# Nanobody substitutions against a DUF3764 family protein

The target was a DUF3764 family protein from Ignavibacteriota bacterium.

Target sequence: MITIVFSHGVKDFTEWKKVYDANAEHRAKAGVNVTGLYQSVDDPNMVTIIGNVPSVEDFNNFNSDPELISEMQKAGVTGIPEVKILNKVE

Starting nanobody, numbered sequentially along the chain: DVQLQASGGGSVQAGGSLRLSCVASQNSFRLLTMGWYRQVPGSQRERVALILFGYAEYAGSVEGRFTISRDNAKNSIYLQMNNLKPEDSAVYYCRAERNGAYWGQGTQVTVSS

Predicted structure:
């Protein structure tokens, strides 16, 4: 089990959030367990997702799905994400 | 370490197209932020395009004309450059980021008017 911190911009948080919520079962089937969803204090359209996945390989497979990428881009995700892949220590 | 080999440069007339390729030697290729940079003599390297997974980002000067893509099976990224202009002439560098930056050797692109 590893922790992912995944950040990206969106054009409009409210519209993006609708698509994010609609993909909850897709995330669950991939073993993605979101533990928190955050907005930057300086920019509500700068989103950070913190969650757990079974492995780095599972994370890569989830994020390589072209239908997911297309849906996120249509939902207004901007630019490339910033990603941290972490082992929990405590 | 990541070793990067770039190819596909050459000379082309304005309005023409070129496709650059960059092959990475690393098994964890899919975790890398990959990209293309270019440099004209006397200037700093400038970012042309970035890709992570299937998400892409472009410099404004090339958006709509250039397309970055990734082939995970071949550990490669590509830059399709269409409607080339003389100002696109530069040495193009492939870059990878993981725990620091890794650079390929440059490939020269020359666009004549």
């Amino acid at each position: 089990m590893i922790t992912i911190v995944f950040s990206h911009g969106v054009k409009d948080f409210t519209e993006w959030k609708k698509v994010y919520d609609a993909n909850a079962e897709h995330r669950a089937k991939a073993g993605v367990n979101v533990t928190g969803l955050y907005q930057s204090v300086d920019d509500p359209n700068m989103v950070t997702i913190i969650g757990n996945v079974p492995s780095v390989e599972d994370f890569n497979n989830f994020n390589s799905d072209p239908e997911l990428i297309s849906e996120m881009q249509k939902a207004g995700v901007t630019g490339i994400p910033e990603v941290k892949i972490l082992n929990k220590v405590e | 370490d990541v070793q990067l080999q770039a190819s596909g440069g050459g000379s082309v007339q304005a309005g023409g197209s070129l496709r650059l390729s960059c092959v990475a030697s690393q098994n964890s290729f899919r975790l890398l932020t990959m990209g293309w940079y270019r440099q004209v003599p006397g200037s700093q390297r400038e970012r042309v395009a970035l890709i992570l997974f299937g998400y892409a980002e472009y410099a404004g000067s090339v958006e709509g004309r250039f397309t970055i893509s990734r082939d995970n099976a071949k550990n490669s990224i590509y830059l399709q450059m269409n409607n080339l202009k003389p100002e696109d002439s530069a040495v193009y560098y492939c870059r990878a980021e993981r725990n620091g930056a890794y650079w390929g050797q440059g490939t020269q692109v020359t666009v004549s008017s």

Every structure and outcome here came from computer prediction, not from laboratory measurement.

Candidate 1. When I51W, L52V and A56H were introduced into the starting nanobody, predicted binding was greatly weakened. The binder's CDR2 residue Leu52 had rested on target Pro81, while Ile51 and Ala56 only grazed the target near Ile80. The variant could not be placed reliably, so the cause was unclear, and the starting design was kept.

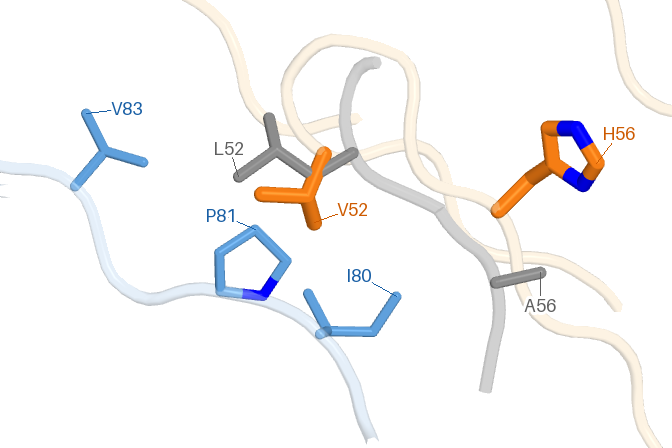
L52V and A56H near target Ile80, Pro81 and Val83, with old side chains in gray, new ones in orange and target residues in blue. Only one of the repeated predictions is pictured each time, with dashes for its possible hydrogen bonds; the text follows the consensus of the predictions, so the two can differ.

Candidate 2. The I51Y, G54I, Y55F variant, modelled with the target, appeared to be a much weaker binder and was dropped. The binder's Tyr55 had lain against a largely nonpolar patch of target Ile69, Met72, Gln73, Val77, Ile80 and Pro81. Bulk added beside it at Gly54 may have disturbed that fit, but no dependable complex emerged to show this.

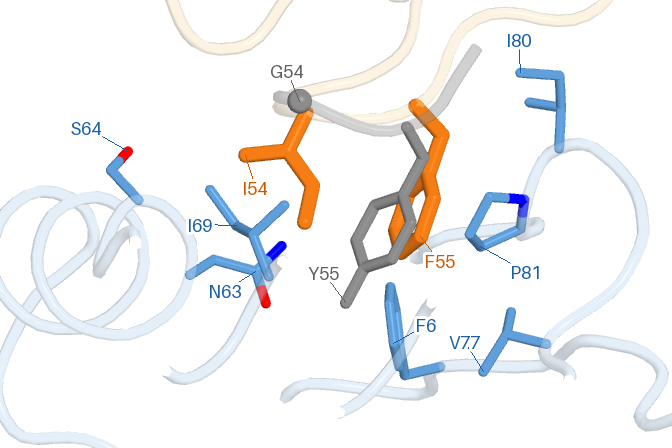
Y55F and G54I near target Asn63, Ser64, Ile69, Val77, Ile80 and Pro81.

Candidate 3. Bearing R30D, L31H and F53R, the nanobody was predicted to bind far less strongly and was discarded. In CDR1, Arg30 had hydrogen-bonded to target Asn61 and Leu31 had touched target Val56, Asn60 and Ile85; in CDR2, Phe53 had met target Phe59 and Asn63. Polar groups probably suited the two hydrophobic positions poorly, though the variant's placement was uncertain.

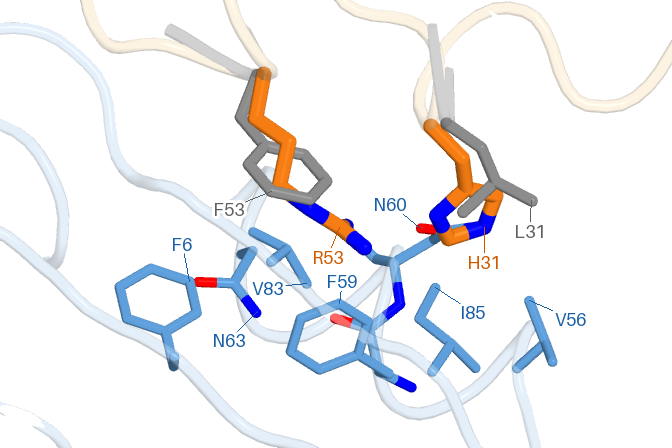
F53R and L31H, laid onto the earlier design's pose, near target Val56, Phe59, Asn63 and Ile85.

Candidate 4. With R30I and Y55W introduced, predicted binding improved, making this the best design so far. Ile30 kept contact with target Asn60 but lost the bond to Asn61. Trp55 covered the same nonpolar patch, leaving Gln73 and adding a hydrogen bond to target Asn63. The binder's Gly54 backbone also bonded to target Asn63 and Ser64. Tryptophan's broad ring and NH donor plausibly helped, though neither substitution was tried alone.

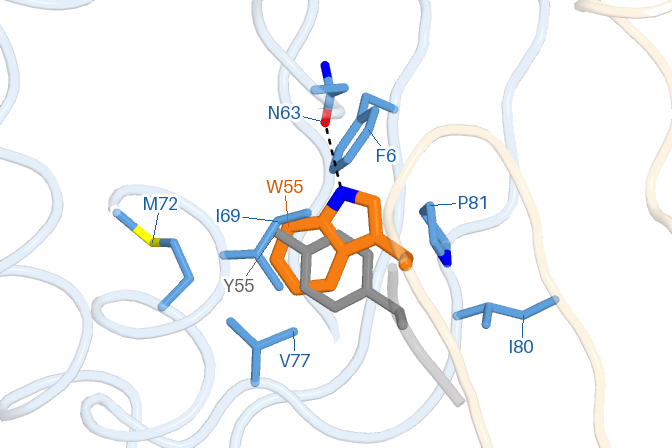
Y55W among target Asn63, Ile69, Met72, Val77, Ile80 and Pro81.

Candidate 5. In the model, the I30Q, W55V variant seemed a far weaker binder than the best design so far and was dropped. Gln30 shifted from target Asn60 to Val56. Val55 reached only target Ile80, and the binder's Gly54 lost both hydrogen bonds. Valine was probably too small to span the patch, and a few new contacts nearby did not compensate.

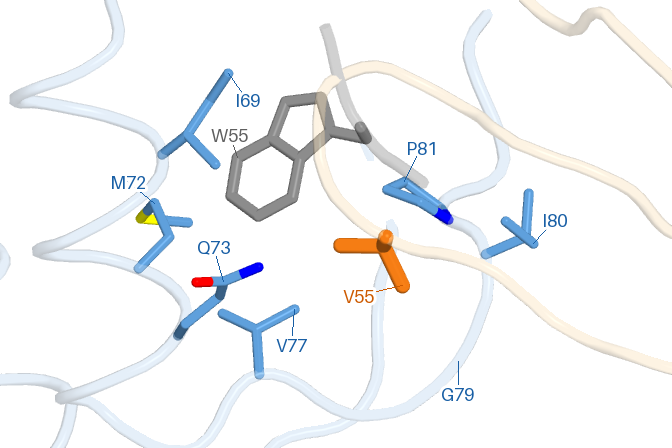
W55V near target Ile69, Met72, Val77, Ile80 and Pro81.

Candidate 6. Carrying L52V and W55F, the nanobody was expected to bind less strongly, so neither was kept. Val52 touched target Ile80 as well as Pro81. Phe55 retained much of the patch and reached target Phe6, but lost Val77 and, lacking a donor, the bond to Asn63. The binder's Gly54 also released target Ser64. An aromatic ring alone apparently replaced only part of tryptophan's role.

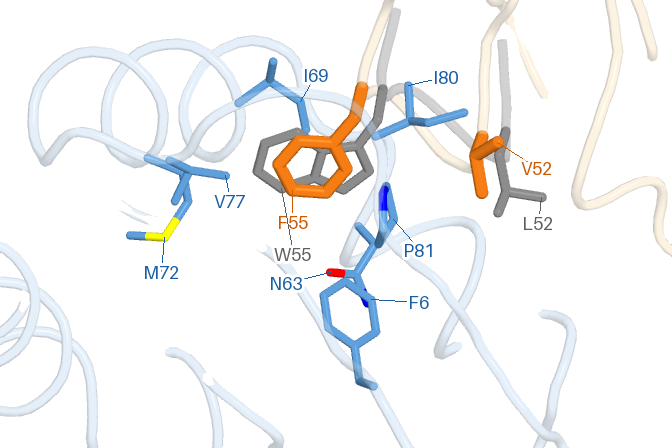
W55F and L52V near target Phe6, Asn63, Ile69, Met72, Ile80 and Pro81.

Candidate 7. When L52F, F53M and E57D were introduced, computed binding improved, and this became the best design so far. Phe52 exchanged target Pro81 for Phe59 and Val83. Met53 kept target Phe59, Asn60 and Asn63 but ceded Val83, Asp57 stayed on target Gly79, and the binder's Trp55 gained target Phe6. A ring at 52 beside a flexible chain at 53 may have filled this hydrophobic surface better.

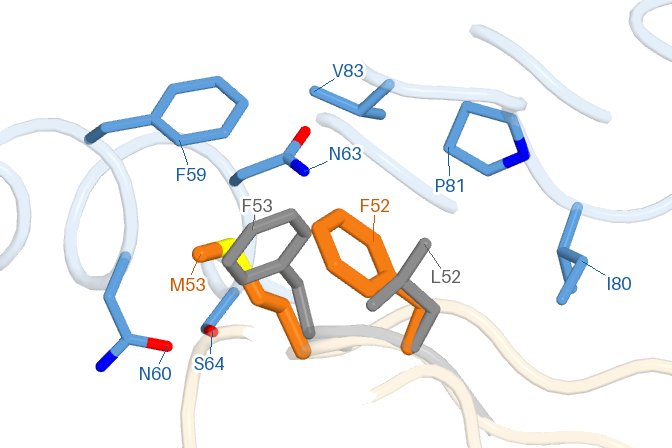
F53M and L52F near target Phe59, Asn60, Asn63, Pro81 and Val83.

Candidate 8. The modelled L31F, I51M, M53L variant appeared to bind much more weakly and was set aside. Phe31 lost leucine's contacts with target Val56 and Ile85. Leu53 kept methionine's partners, and position 51 had no lasting contact before or after. The binder's Ile30 also left target Val56, and Gly54 lost its bond to target Ser64. A ring at 31 may have fitted poorly.

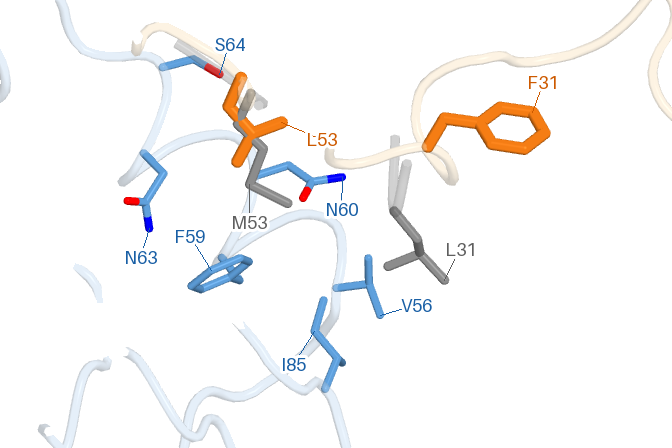
M53L and L31F near target Val56, Phe59, Asn60, Asn63 and Ile85.

Candidate 9. Bearing S28N, I30V and A101V, the nanobody was predicted to bind more strongly and became the best design so far. Val30 kept target Asn60 but no longer reached Val56. Neither position 28 in CDR1 nor 101 in CDR3 held a steady contact before or after, so the contacts did not explain the gain.

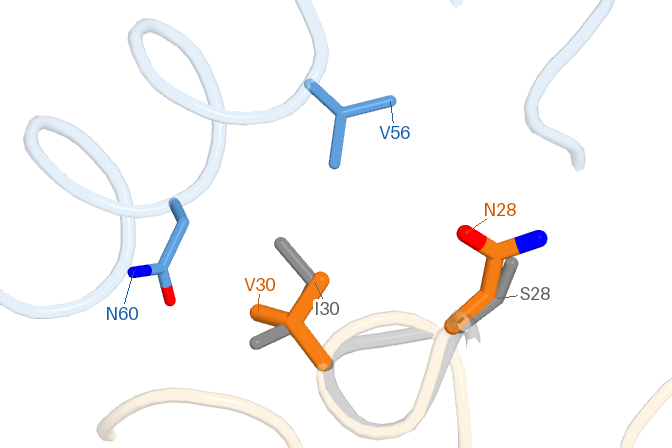
I30V and S28N near target Val56 and Asn60.

Candidate 10. Introducing L31V, L50A and D57E sharply weakened predicted binding, and none was retained. Val31 kept target Ile85 but traded Val56 for Phe59 and Asn60. Ala50 only brushed target Ile80, where leucine had rested. Glu57 gained a hydrogen bond to the backbone of target Ile80, which seemingly could not offset shortening two hydrophobic side chains.

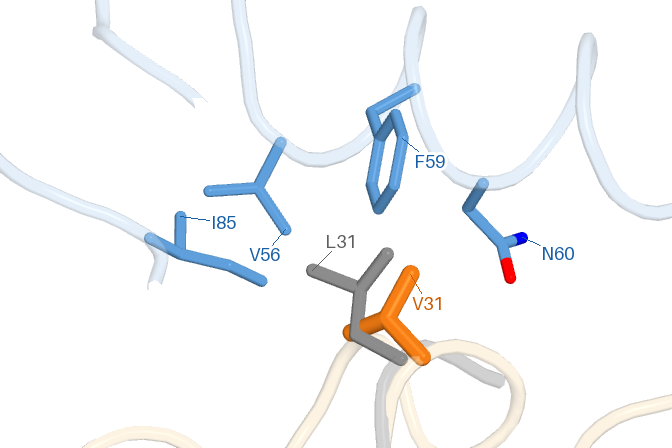
L31V, with the old binder laid onto the new pose, near target Val56, Phe59, Asn60 and Ile85.

Candidate 11. The L31I, M53R, D57Q variant was modelled as a far weaker binder and dropped. No reliable arrangement was found, so the new contacts were unknown. As in candidate 3, arginine at binder position 53 may have brought an unwelcome charge beside target Phe59, but both candidates also changed Leu31.

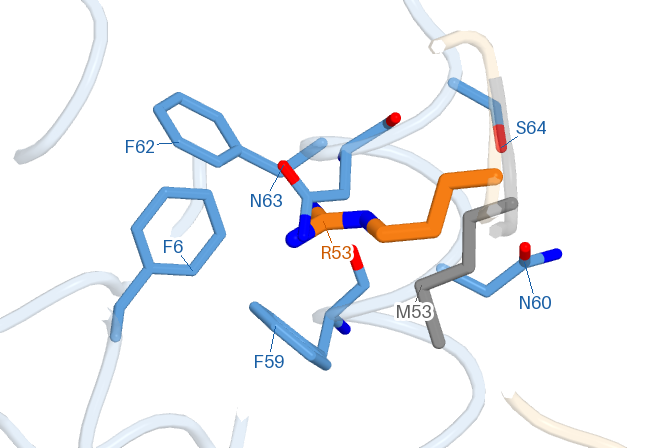
M53R, laid onto the earlier design's pose, near target Phe59, Asn60 and Asn63.

Candidate 12. With M53Q, G54L and D57G, the nanobody was expected to bind far less strongly and was discarded. Gln53 hydrogen-bonded to target Asn60 and Asn63 but left Phe59. Leu54 touched target Ser64, Pro66 and Ile69 but lost both of glycine's backbone bonds, and Gly57 left target Gly79. Having no side chain, glycine probably let the loop approach the target helix more closely.

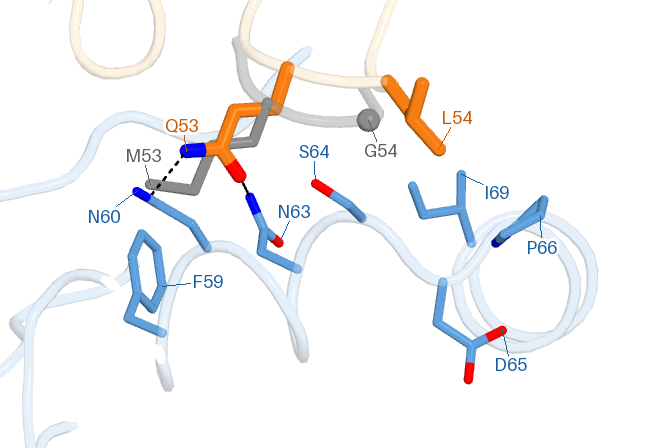
M53Q and G54L near target Phe59, Asn60, Asn63, Ser64, Pro66 and Ile69.

Candidate 13. When F52L and M53F restored the original pair, predicted binding weakened, so Phe52 and Met53 stayed. Leu52 kept target Val83 but lost Phe59, while Phe53 added Val83. The binder's Leu31 and Trp55 lost target Ile85 and Phe6, respectively. This suggested that the pair had contributed to candidate 7's gain, without separating the two positions.

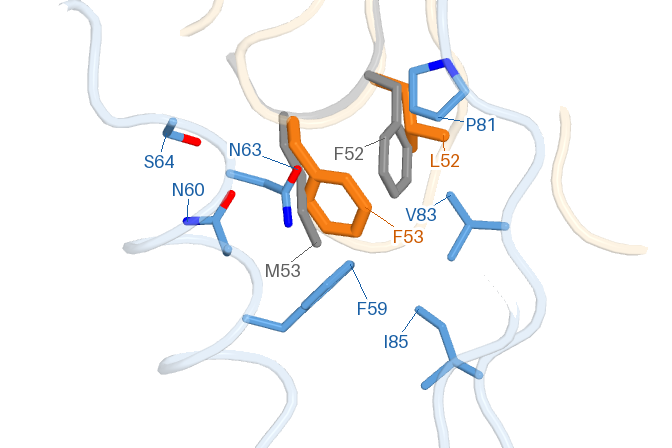
M53F and F52L near target Phe59, Asn60, Asn63 and Val83.

Candidate 14. The F52Y, G54Y, D57N variant seemed a much weaker binder in the model and was not kept. It had no trustworthy placement on the target. A hydroxyl near target Phe59 and Val83, or a ring where the binder's Gly54 had approached target Asn63 and Ser64, could have been responsible.

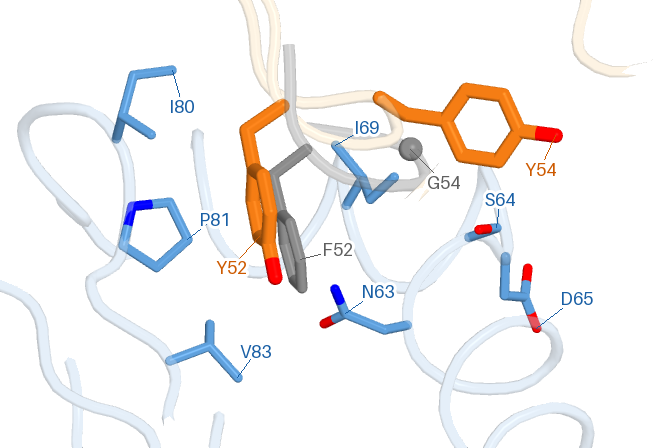
F52Y and G54Y near target Asn63, Ser64, Ile69, Pro81 and Val83.

Candidate 15. Bearing L31R, L50I and F52W, the nanobody was predicted to bind far less strongly and was dropped. Ile50 kept target Ile80, and Trp52 spread onto target Phe6, Asn63, Ile80 and Pro81. However, Arg31 only skimmed target Val56 and Ile85, the binder's Met53 lost target Phe59 and Asn63, and Val30 lost target Asn60. The larger ring may have displaced its neighbours, and arginine probably suited leucine's hydrophobic site poorly.

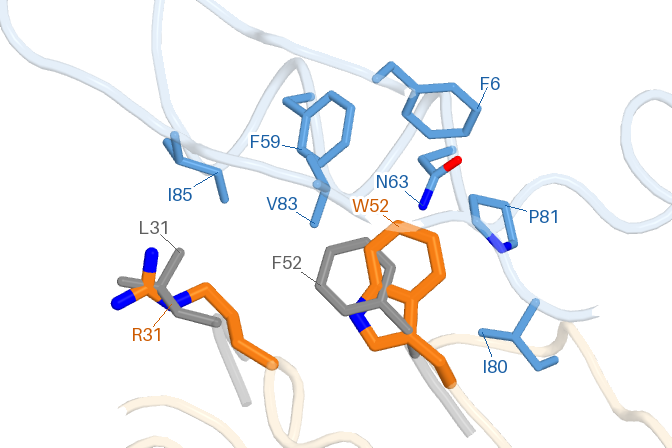
F52W and L31R near target Phe6, Phe59, Ile80, Pro81, Val83 and Ile85.

Candidate 16. Adding V30S, G54Q and R98H greatly weakened computed binding, and all three were discarded. Ser30 scarcely reached target Asn60, and Gln54 touched target Ser64 without either of glycine's backbone bonds. In CDR3, Arg98 had hydrogen-bonded to the backbone of target Ile85, whereas the shorter His98 made no lasting contact. Any of these losses could have mattered.

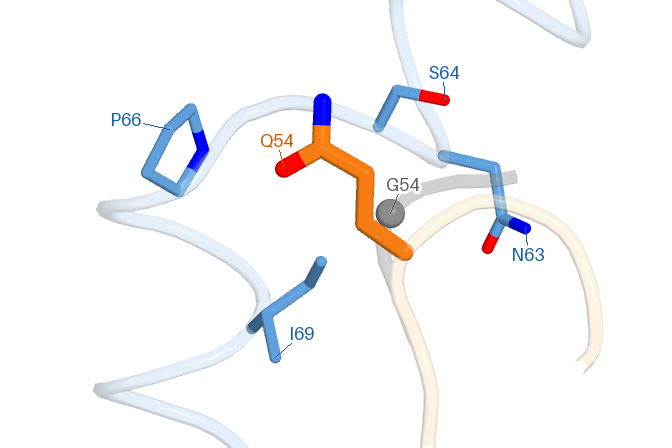
G54Q near target Asn63, Ser64, Pro66 and Ile69.

Candidate 17. Modelled with the target, the V30L, A56L, D57H variant appeared to be a weaker binder and was set aside. Leu30 still met target Asn60, His57 still met target Gly79, and Leu56, like alanine, hardly touched the target. These nearly unchanged contacts did not account for the decline.

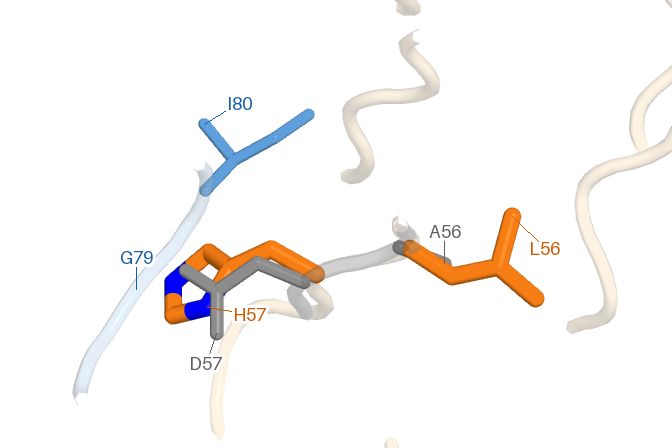
D57H and A56L near target Gly79 and Ile80.

Candidate 18. Carrying V30S, M53F and W55Y, the nanobody was expected to bind much less strongly and was dropped. Ser30 hydrogen-bonded to target Asn60, and Phe53 kept methionine's partners. Tyr55 lost target Phe6, Ile80 and the bond to Asn63, while the binder's Gly54 lost its own Asn63 bond and Phe52 left target Phe59. The smaller ring again seemed to anchor CDR2 less well.

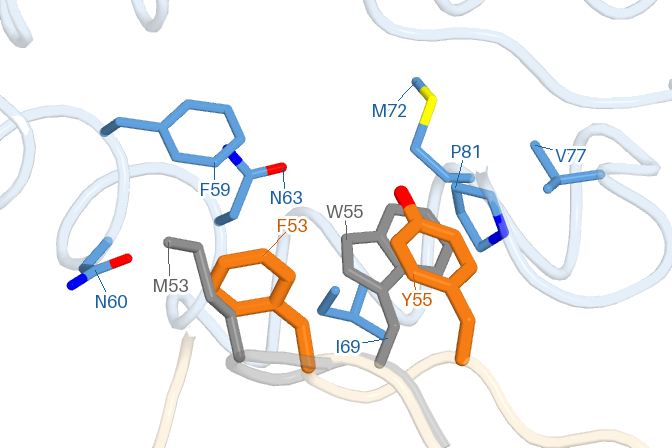
W55Y and M53F near target Phe59, Asn63, Ile69, Met72, Val77 and Pro81.

Candidate 19. When F52H, A56E and R98H were introduced, predicted binding weakened, and the best design so far stood. His52 kept target Val83 but exchanged Phe59 for Ile80, and Glu56 stayed peripheral. His98 again lacked the bond to target Ile85, and the binder's Gly54 lost its bond to target Asn63. A smaller, more polar ring probably suited target Phe59 less well.

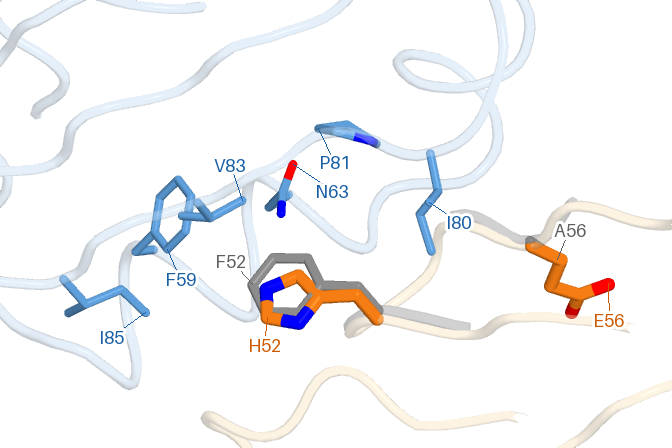
F52H and A56E near target Phe59, Ile80, Pro81 and Val83.

Candidate 9 was the best overall, with a confidently modelled interface and far stronger predicted binding than the start. It carried S28N, R30V, L52F, F53M, Y55W, E57D and A101V.

Final sequence: DVQLQASGGGSVQAGGSLRLSCVASQNNFVLLTMGWYRQVPGSQRERVALIFMGWADYAGSVEGRFTISRDNAKNSIYLQMNNLKPEDSAVYYCRAERNGVYWGQGTQVTVSS

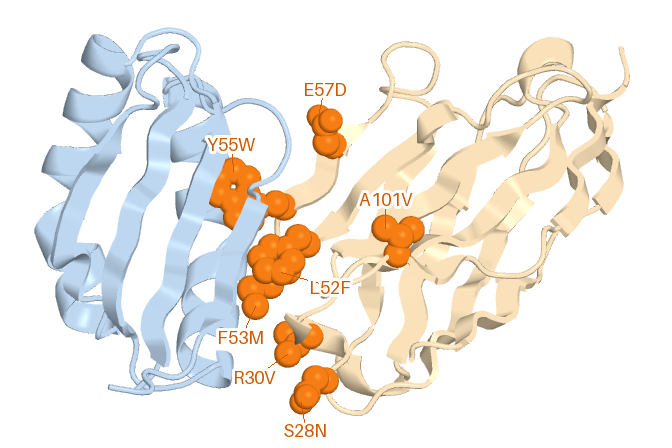
The whole final complex, with the target in pale blue, the binder in pale orange and side chains differing from the start as orange spheres.

The predictions favored an interface carried mainly by CDR2. Tryptophan at binder position 55 covered target Phe6, Ile69, Met72, Val77, Ile80 and Pro81 while hydrogen-bonding to Asn63. Glycine at 54 bonded through its backbone to target Asn63 and Ser64, and phenylalanine at 52 with methionine at 53 supplied hydrophobic contact around target Phe59 and Val83. Support came from the binder's Leu31 on target Val56 and Ile85, Leu50 on Ile80, Val30 on Asn60, Asp57 on Gly79, and Arg98 on the Ile85 backbone.

The predictions disfavored smaller residues at 55, any side chain tried at 54, replacement of Leu31, and polar or charged groups at 52 and 53. Extra contacts seemed not to pay when these anchors were lost. Since substitutions were always made in groups, each preference remained an inference.